# Side-chain recognition between a nanobody and a HigA antidote protein

The target is a HigA family addiction module antidote protein, the antitoxin of a bacterial toxin–antitoxin pair.

Target sequence: MLQHAAHPGEVLKDELEELGITPTELARQIDVPANRMSQIIQGKRSITGDTALRLGHWFKTDPQFWMNLQAQFDLVAAQETAGETIQALPTRPTEQGASTQPR

Starting nanobody sequence: EVQLVESGGGLVQPGGSLRLSCAASGFTLEFFGMSWVRQAPGKGLEWIGRIFLIGGTKYNPSLKSLVTISRDNSKNTLYLQMNSLRAEDTATYYCATSTHSRRSELDADYWGQGTTVTVSS

The site comprises the target's N-terminal loop (Met1 to Ala6), an acidic helix (Glu10 to Leu19) and a mostly helical stretch rich in nonpolar side chains (Phe59 to Gln72). Numbering is sequential along each chain and follows no antibody scheme. All structures and binding effects are computational predictions, with none measured by experiment. Each trial alters the running best binder, initially the starting nanobody.

Trial 1. F32Q replaces a CDR1 ring that rests against the target's His4, Ala5 and Ala6. Predicted association is on par with the running best, which is retained. Gln32 only grazes target Leu2, but binder Val2 and Phe27 gain contact there, and binder Gly26 shifts its backbone pairing to target Met1. This rearrangement may compensate for the missing ring.

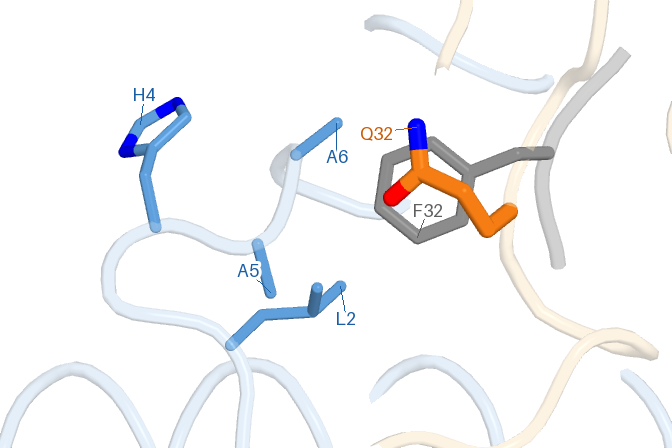
F32Q, with the old side chain gray, the new one orange and target Leu2, His4, Ala5 and Ala6 blue. Each close-up shows one of several predicted models, with close polar atoms joined by dashes; some don't hold up in repeat predictions, and the text doesn't count them.

Trial 2. E30T+I54L+T99L alters all three CDRs. Binder Glu30 touches target Phe65, Ile54 meets target Glu15, Phe59 and Thr61, and Thr99 lies against target His4. Binding is computed to weaken. The variant cannot be placed reliably on the target, so neither its contacts nor the responsible substitution can be identified.

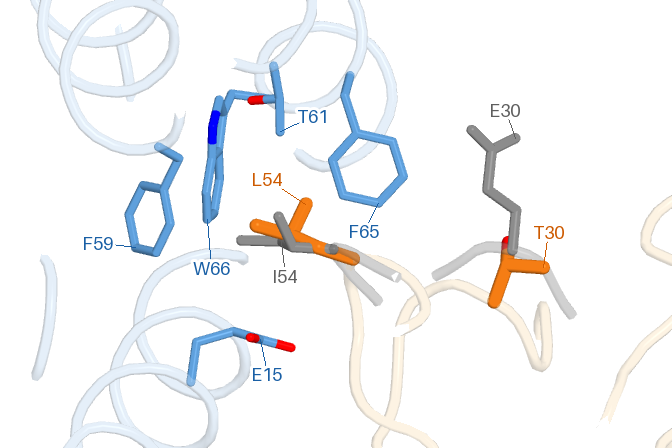
I54L and E30T beside target Glu15, Phe59, Thr61, Phe65 and Trp66.

Trial 3. E30F+F31W+T99Y enlarges the binder's Glu30 and Thr99, which touch target Phe65 and His4 respectively, and its Phe31, seated among target Phe65, Asn68, Leu69 and Gln72. On this prediction, the set would make binding weaker. No dependable arrangement emerges, leaving crowding by the larger side chains as a conjecture.

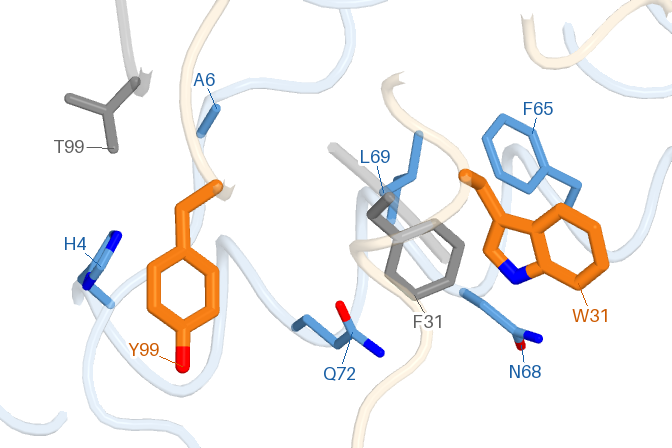
F31W and T99Y with target His4, Phe65, Asn68, Leu69 and Gln72.

Trial 4. F27M changes a CDR1 residue that only brushes target Leu2 and His4. The variant's modelled association matches that of the running best, and Phe27 stays. Methionine makes the same marginal contacts, suggesting that the ring contributes little in this design.

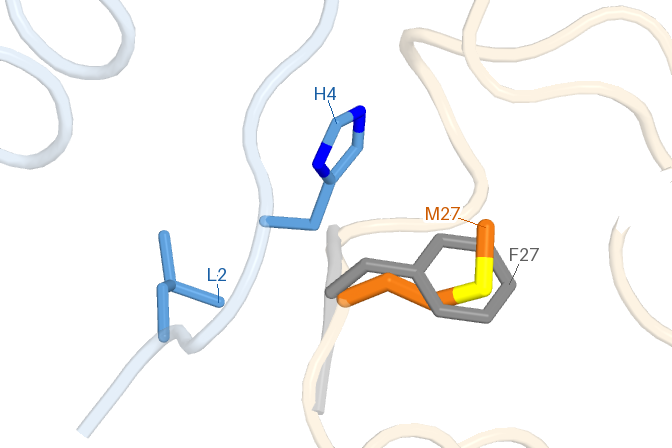
F27M near target Leu2 and His4.

Trial 5. F31L removes the binder ring that lies against target Phe65, Asn68, Leu69 and Gln72. The prediction is for weakened binding, and the resulting geometry is uncertain. Since leucine is also hydrophobic, this single substitution suggests that the patch responds to the size and flat shape of phenylalanine.

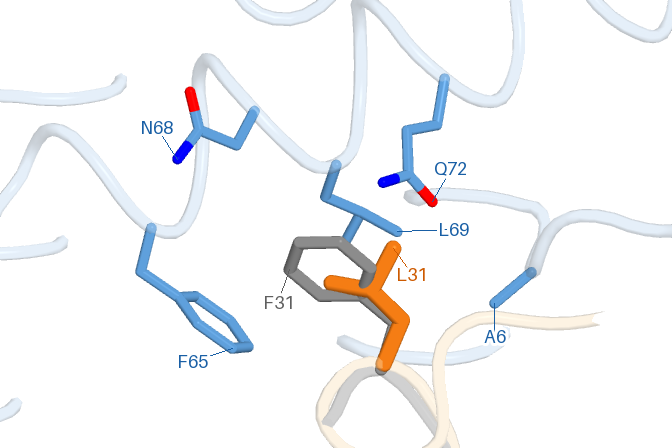
F31L, laid onto the earlier design's pose, with target Phe65, Asn68, Leu69 and Gln72.

Trial 6. F32V+R50Y+S101P replaces binder Phe32, on the target's N-terminal loop; Arg50, at the fringe of target Asp14; and Ser101, hydrogen-bonded to target Glu10. Together they would be expected to make binding weaker. No trustworthy complex results. Proline lacks serine's hydroxyl and restricts the backbone, but either accompanying substitution could also be responsible.

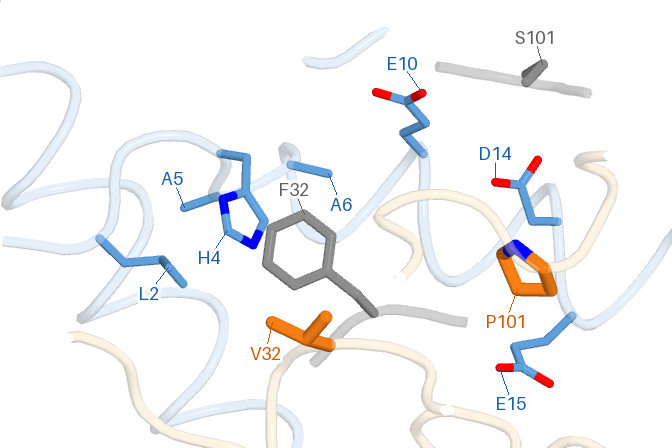
F32V and S101P with target His4, Ala5, Ala6, Glu10 and Asp14.

Trial 7. E30A shortens the CDR1 side chain lying against target Phe65. For this binder, predicted association is disfavored relative to the running best. Its placement is unresolved, so the cause is unclear: glutamate may contribute through its methylene groups, its charge or its effect on the loop.

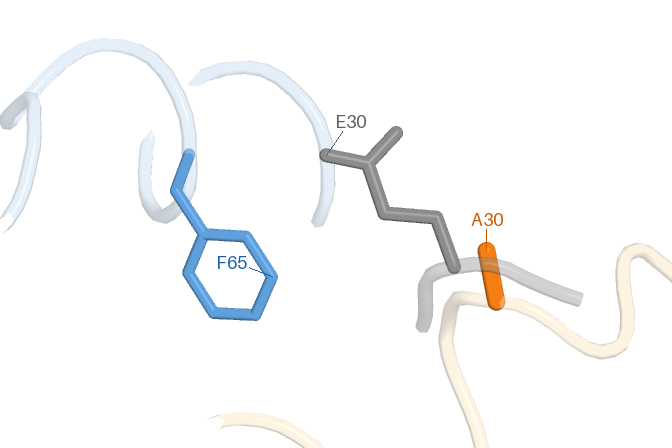
E30A beside target Phe65.

Trial 8. I54Y puts a phenol ring where the binder's isoleucine meets target Glu15, Phe59 and Thr61. Computed binding is weakened relative to the running best. There is no reliable structure to inspect, but a long, rigid side chain plausibly fits poorly where a compact, branched one sits.

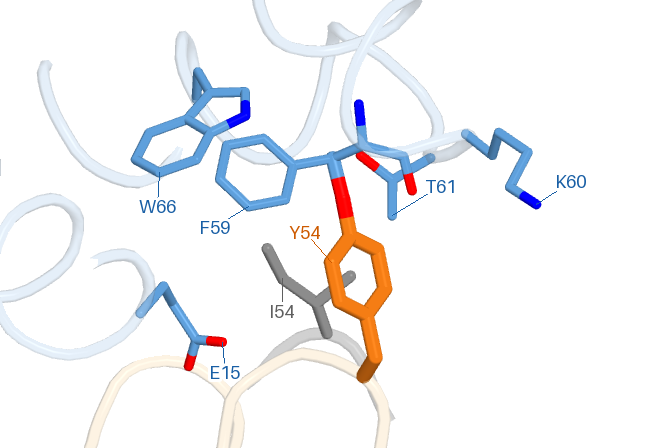
I54Y among target Glu15, Phe59, Lys60, Thr61 and Trp66.

Trial 9. F52R exchanges a CDR2 ring resting on target Glu18 for a cation. On this prediction, it would make binding stronger, and the variant becomes the running best. Arg52 keeps that contact and forms a salt bridge with target Glu15, although binder Ser101 loses its bond to target Glu10. Charge complementarity with the acidic helix is the likely benefit.

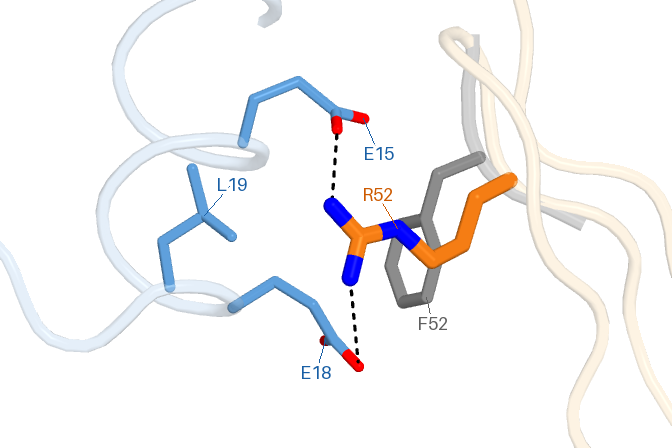
F52R facing target Glu15, Glu18 and Leu19.

Trial 10. G26T+R52Y alters binder Gly26, whose backbone pairs with target Gln3 and His4, and Arg52, salt-bridged to target Glu15. Modelled association is less favorable than for the running best. Tyr52 hydrogen-bonds to target Glu18 but offers no positive charge, and Thr26 keeps only the Gln3 pairing. Either loss could explain the result.

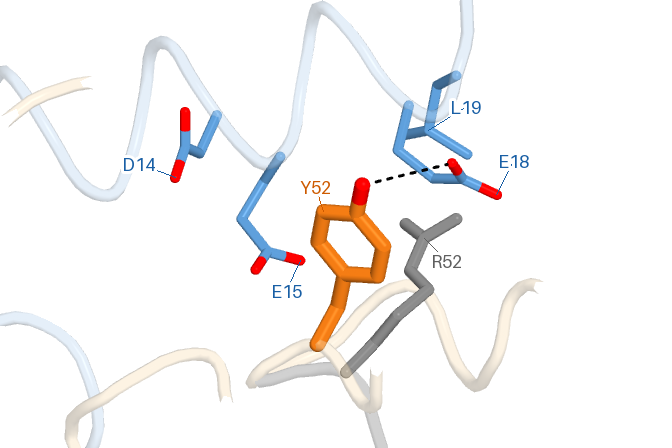
R52Y with target Asp14, Glu15, Glu18 and Leu19.

Trial 11. L53V+G55T changes binder Leu53, now touching target Val11, and Gly55, which has no persistent contact. Predicted binding improves, and both substitutions are carried forward. Val53 meets target Val11 and Phe65, while Thr55 lies against target Leu19. Target Glu15 gives up its salt bridge with binder Arg52 and hydrogen-bonds to the backbone of binder residues 53 to 55 and the Thr55 hydroxyl. Binder Arg50 also pairs with target Asp14. Cradling the Glu15 carboxylate probably helps, though neither substitution is tested alone.

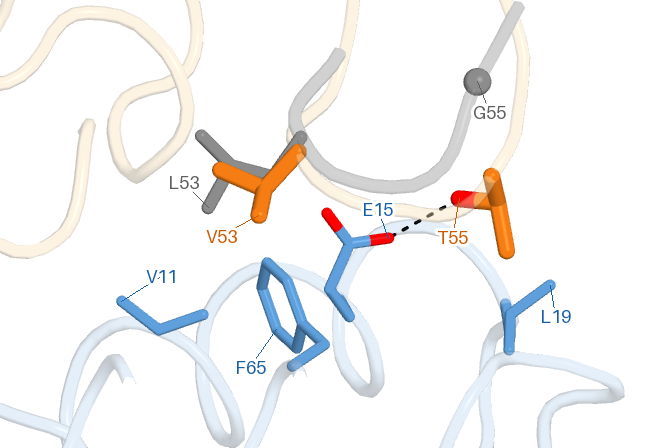
L53V and G55T with target Val11, Glu15, Leu19 and Phe65.

Trial 12. F32L+S101D replaces binder Phe32, against target His4, Ala5 and Ala6, and Ser101, now hydrogen-bonded to target Lys13. The pair is predicted to make binding weaker. Asp101 forms a salt bridge with that lysine, while Leu32 scarcely reaches the target's loop. Lost packing may matter, but glutamine is tolerated at position 32 in trial 1, so added negative charge near the acidic helix is also suspect.

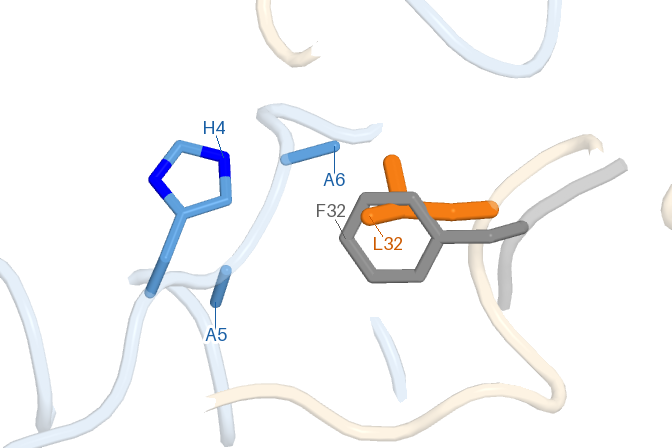
F32L beside target His4, Ala5 and Ala6.

Trial 13. F31N+R50Y+H100R changes binder Phe31, on the patch around target Phe65; Arg50, paired with target Asp14; and His100, which skims target Glu10. Computed association is strongly disfavored relative to the running best. Asn31 touches target Leu69 and hydrogen-bonds to Gln72 but leaves Phe65 and Asn68. Binder Tyr50 cannot keep the salt bridge, and Arg100 remains peripheral. Losing both aromatic packing and an ion pair probably explains the large effect.

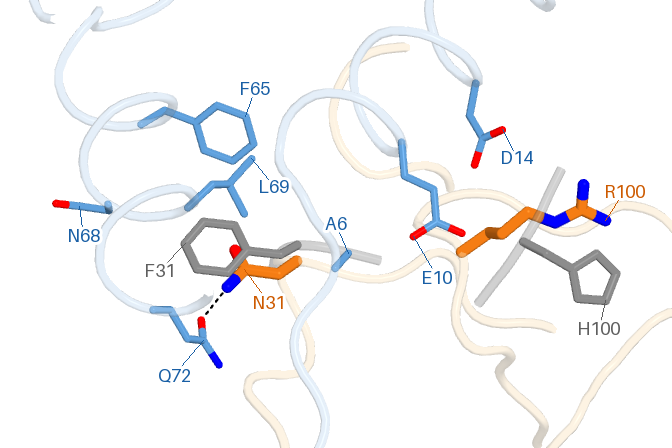
F31N and H100R with target Glu10, Asp14, Phe65, Leu69 and Gln72.

Trial 14. T55K replaces the binder threonine that hydrogen-bonds to target Glu15 and touches Leu19. Predicted binding is essentially unchanged, and Thr55 stays. Lys55 trades those contacts for a hydrogen bond to the backbone of target Phe59, while binder Arg50 and Ser101 lose their polar links. The new bond and a charge suited to this acidic surface may offset the losses.

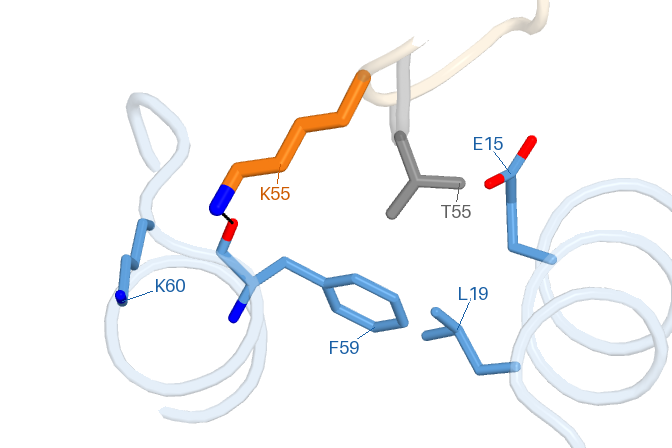
T55K among target Glu15, Leu19, Phe59 and Lys60.

Trial 15. T28W+I54N alters binder Thr28, hydrogen-bonded to target Gln72, and Ile54, now nestled among target Glu15, Phe59, Thr61, Phe65 and Trp66. On this prediction, the pair would make binding far weaker. Trp28 touches target Leu2 and Gln72 without the hydrogen bond. Asn54 keeps its backbone bond to target Glu15 but loses Phe59 and Trp66. A polar amide in this aromatic recess is a likely cost, although the tryptophan may contribute.

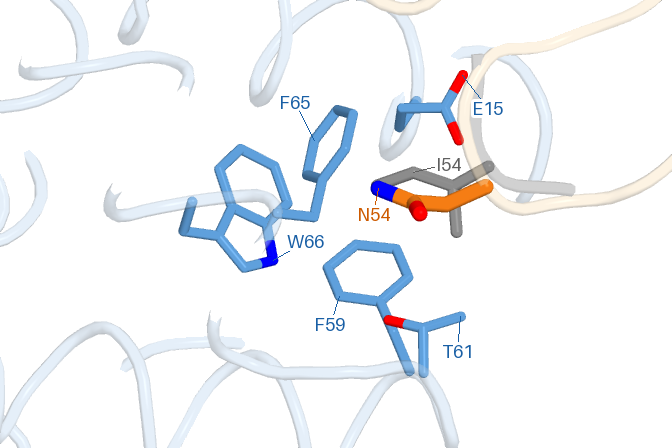
I54N with target Glu15, Phe59, Thr61, Phe65 and Trp66.

Trial 16. T28D+V53P+H100R changes binder Thr28, bonded to target Gln72; Val53, which touches target Val11 and Phe65 and donates a backbone bond to Glu15; and His100, at the edge of target Glu10. Predicted association is favored over the running best, and all three are carried forward. Asp28 both bonds to and lies against target Gln72, Pro53 retains only target Phe65, and Arg100 stays marginal. Binder Arg52, Thr55 and Tyr110 gain contact with target Asp14, Glu18 and His4, respectively. Proline may preorganize CDR2 enough to repay the lost hydrogen bond, but the credit cannot be divided.

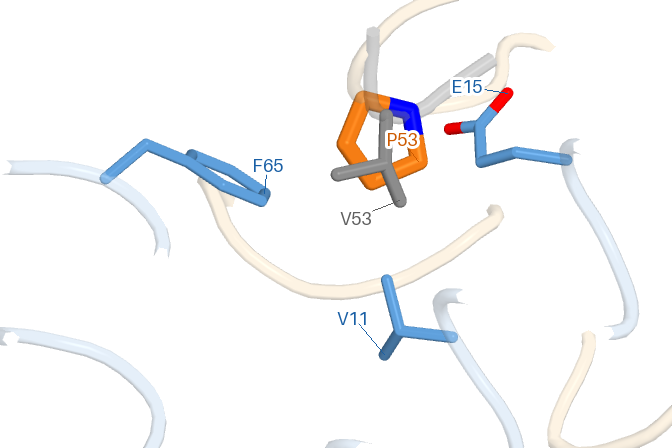
V53P beside target Val11, Glu15 and Phe65.

Trial 17. F27Y+I54T+K58S replaces binder Phe27, now against target His4; Ile54, in the aromatic recess; and Lys58, salt-bridged to target Glu18. Computed binding is greatly weakened. Thr54 adds a hydrogen bond to target Glu15 but loses Phe59 and Trp66, while binder Tyr27 and Ser58 make only glancing contacts. The extra bond apparently cannot make up for the lost packing and ion pair.

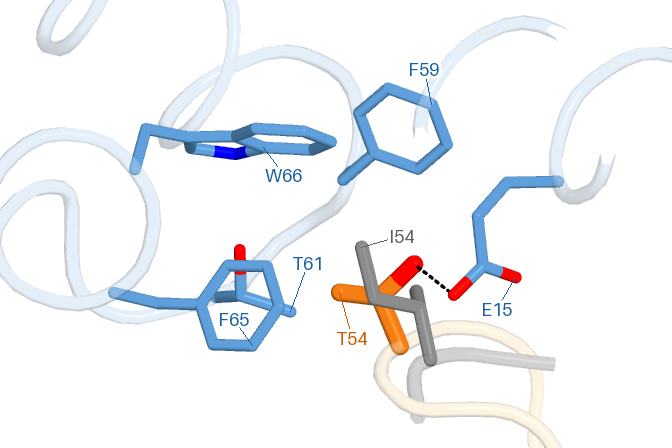
I54T among target Glu15, Phe59, Thr61, Phe65 and Trp66.

Trial 18. R52K exchanges the binder arginine that now forms salt bridges with target Asp14 and Glu18 and lies along Glu15. It would be expected to leave binding about the same, and Arg52 stays. Lysine preserves the salt bridges without the Glu15 contact, suggesting that positive charge matters more here than the shape of the guanidinium group.

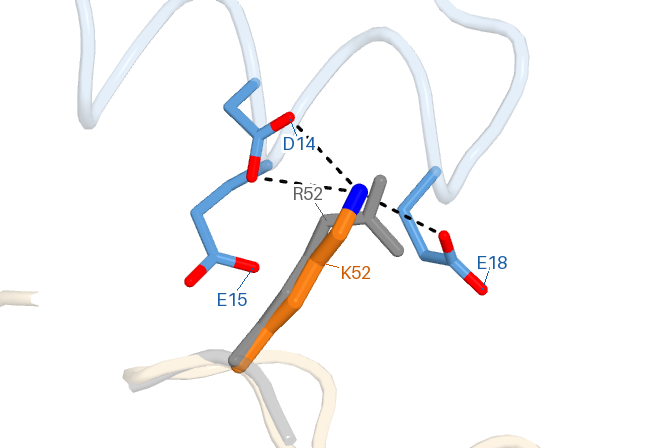
R52K facing target Asp14, Glu15 and Glu18.

Trial 19. F31I+S101N replaces binder Phe31, against target Phe65, Asn68, Leu69 and Gln72, and Ser101, now bonded to target Glu17. For this binder, modelled association is far less favorable than for the running best. Ile31 retains only target Leu69, and Asn101 finds no lasting partner. Incomplete coverage of the patch would agree with trial 5, although the lost serine bond may add to the cost.

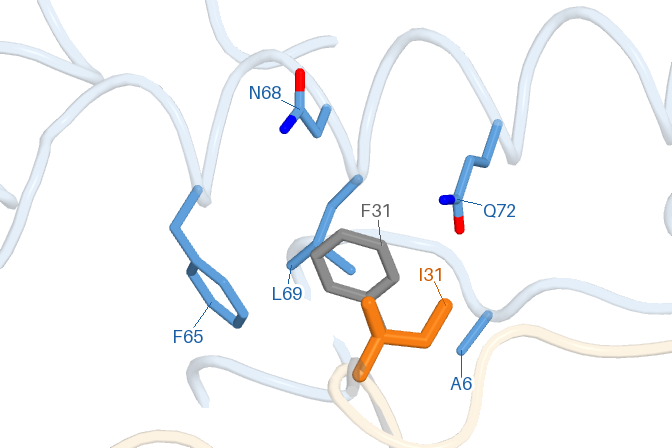
F31I with target Ala6, Phe65, Asn68, Leu69 and Gln72.

The best design overall is that of trial 16. It carries T28D+F52R+L53P+G55T+H100R relative to the starting nanobody and is predicted to bind far better.

Final sequence: EVQLVESGGGLVQPGGSLRLSCAASGFDLEFFGMSWVRQAPGKGLEWIGRIRPITGTKYNPSLKSLVTISRDNSKNTLYLQMNSLRAEDTATYYCATSTRSRRSELDADYWGQGTTVTVSS

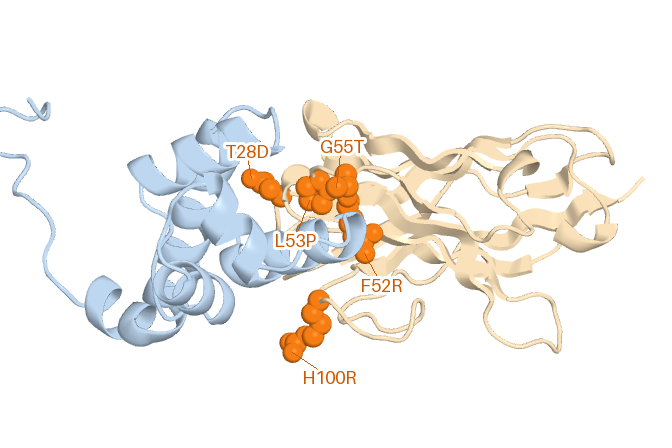
The whole final complex, with the target pale blue, the binder pale orange and side chains that differ from the start as orange spheres.

The predictions favor a binder with well-fitted hydrophobic anchors: Phe31 against target Phe65, Asn68, Leu69 and Gln72, and Ile54 against target Phe59, Phe65 and Trp66. Along the acidic helix they favor positive charge, with arginine or lysine at binder position 52 pairing with target Asp14 and Glu18, and binder Lys58 also engaging Glu18. The CDR2 backbone and Thr55 hydroxyl hold target Glu15, although lysine serves comparably at position 55. Binder Gly26 pairs with the backbone of the target's N-terminal loop, where positions 27 and 32 tolerate methionine and glutamine, respectively, in the starting design. Binder Asp28, Pro53 and Arg100 are supported only as a set.

The predictions argue directly against alanine at binder position 30, leucine at 31 and tyrosine at 54. Combined substitutions also caution against other replacements at those positions, especially polar residues at the anchors, and against removing positive charge at 50, 52 or 58. In these models, a new hydrogen bond is seldom enough to rescue a variant that has lost an anchor's packing.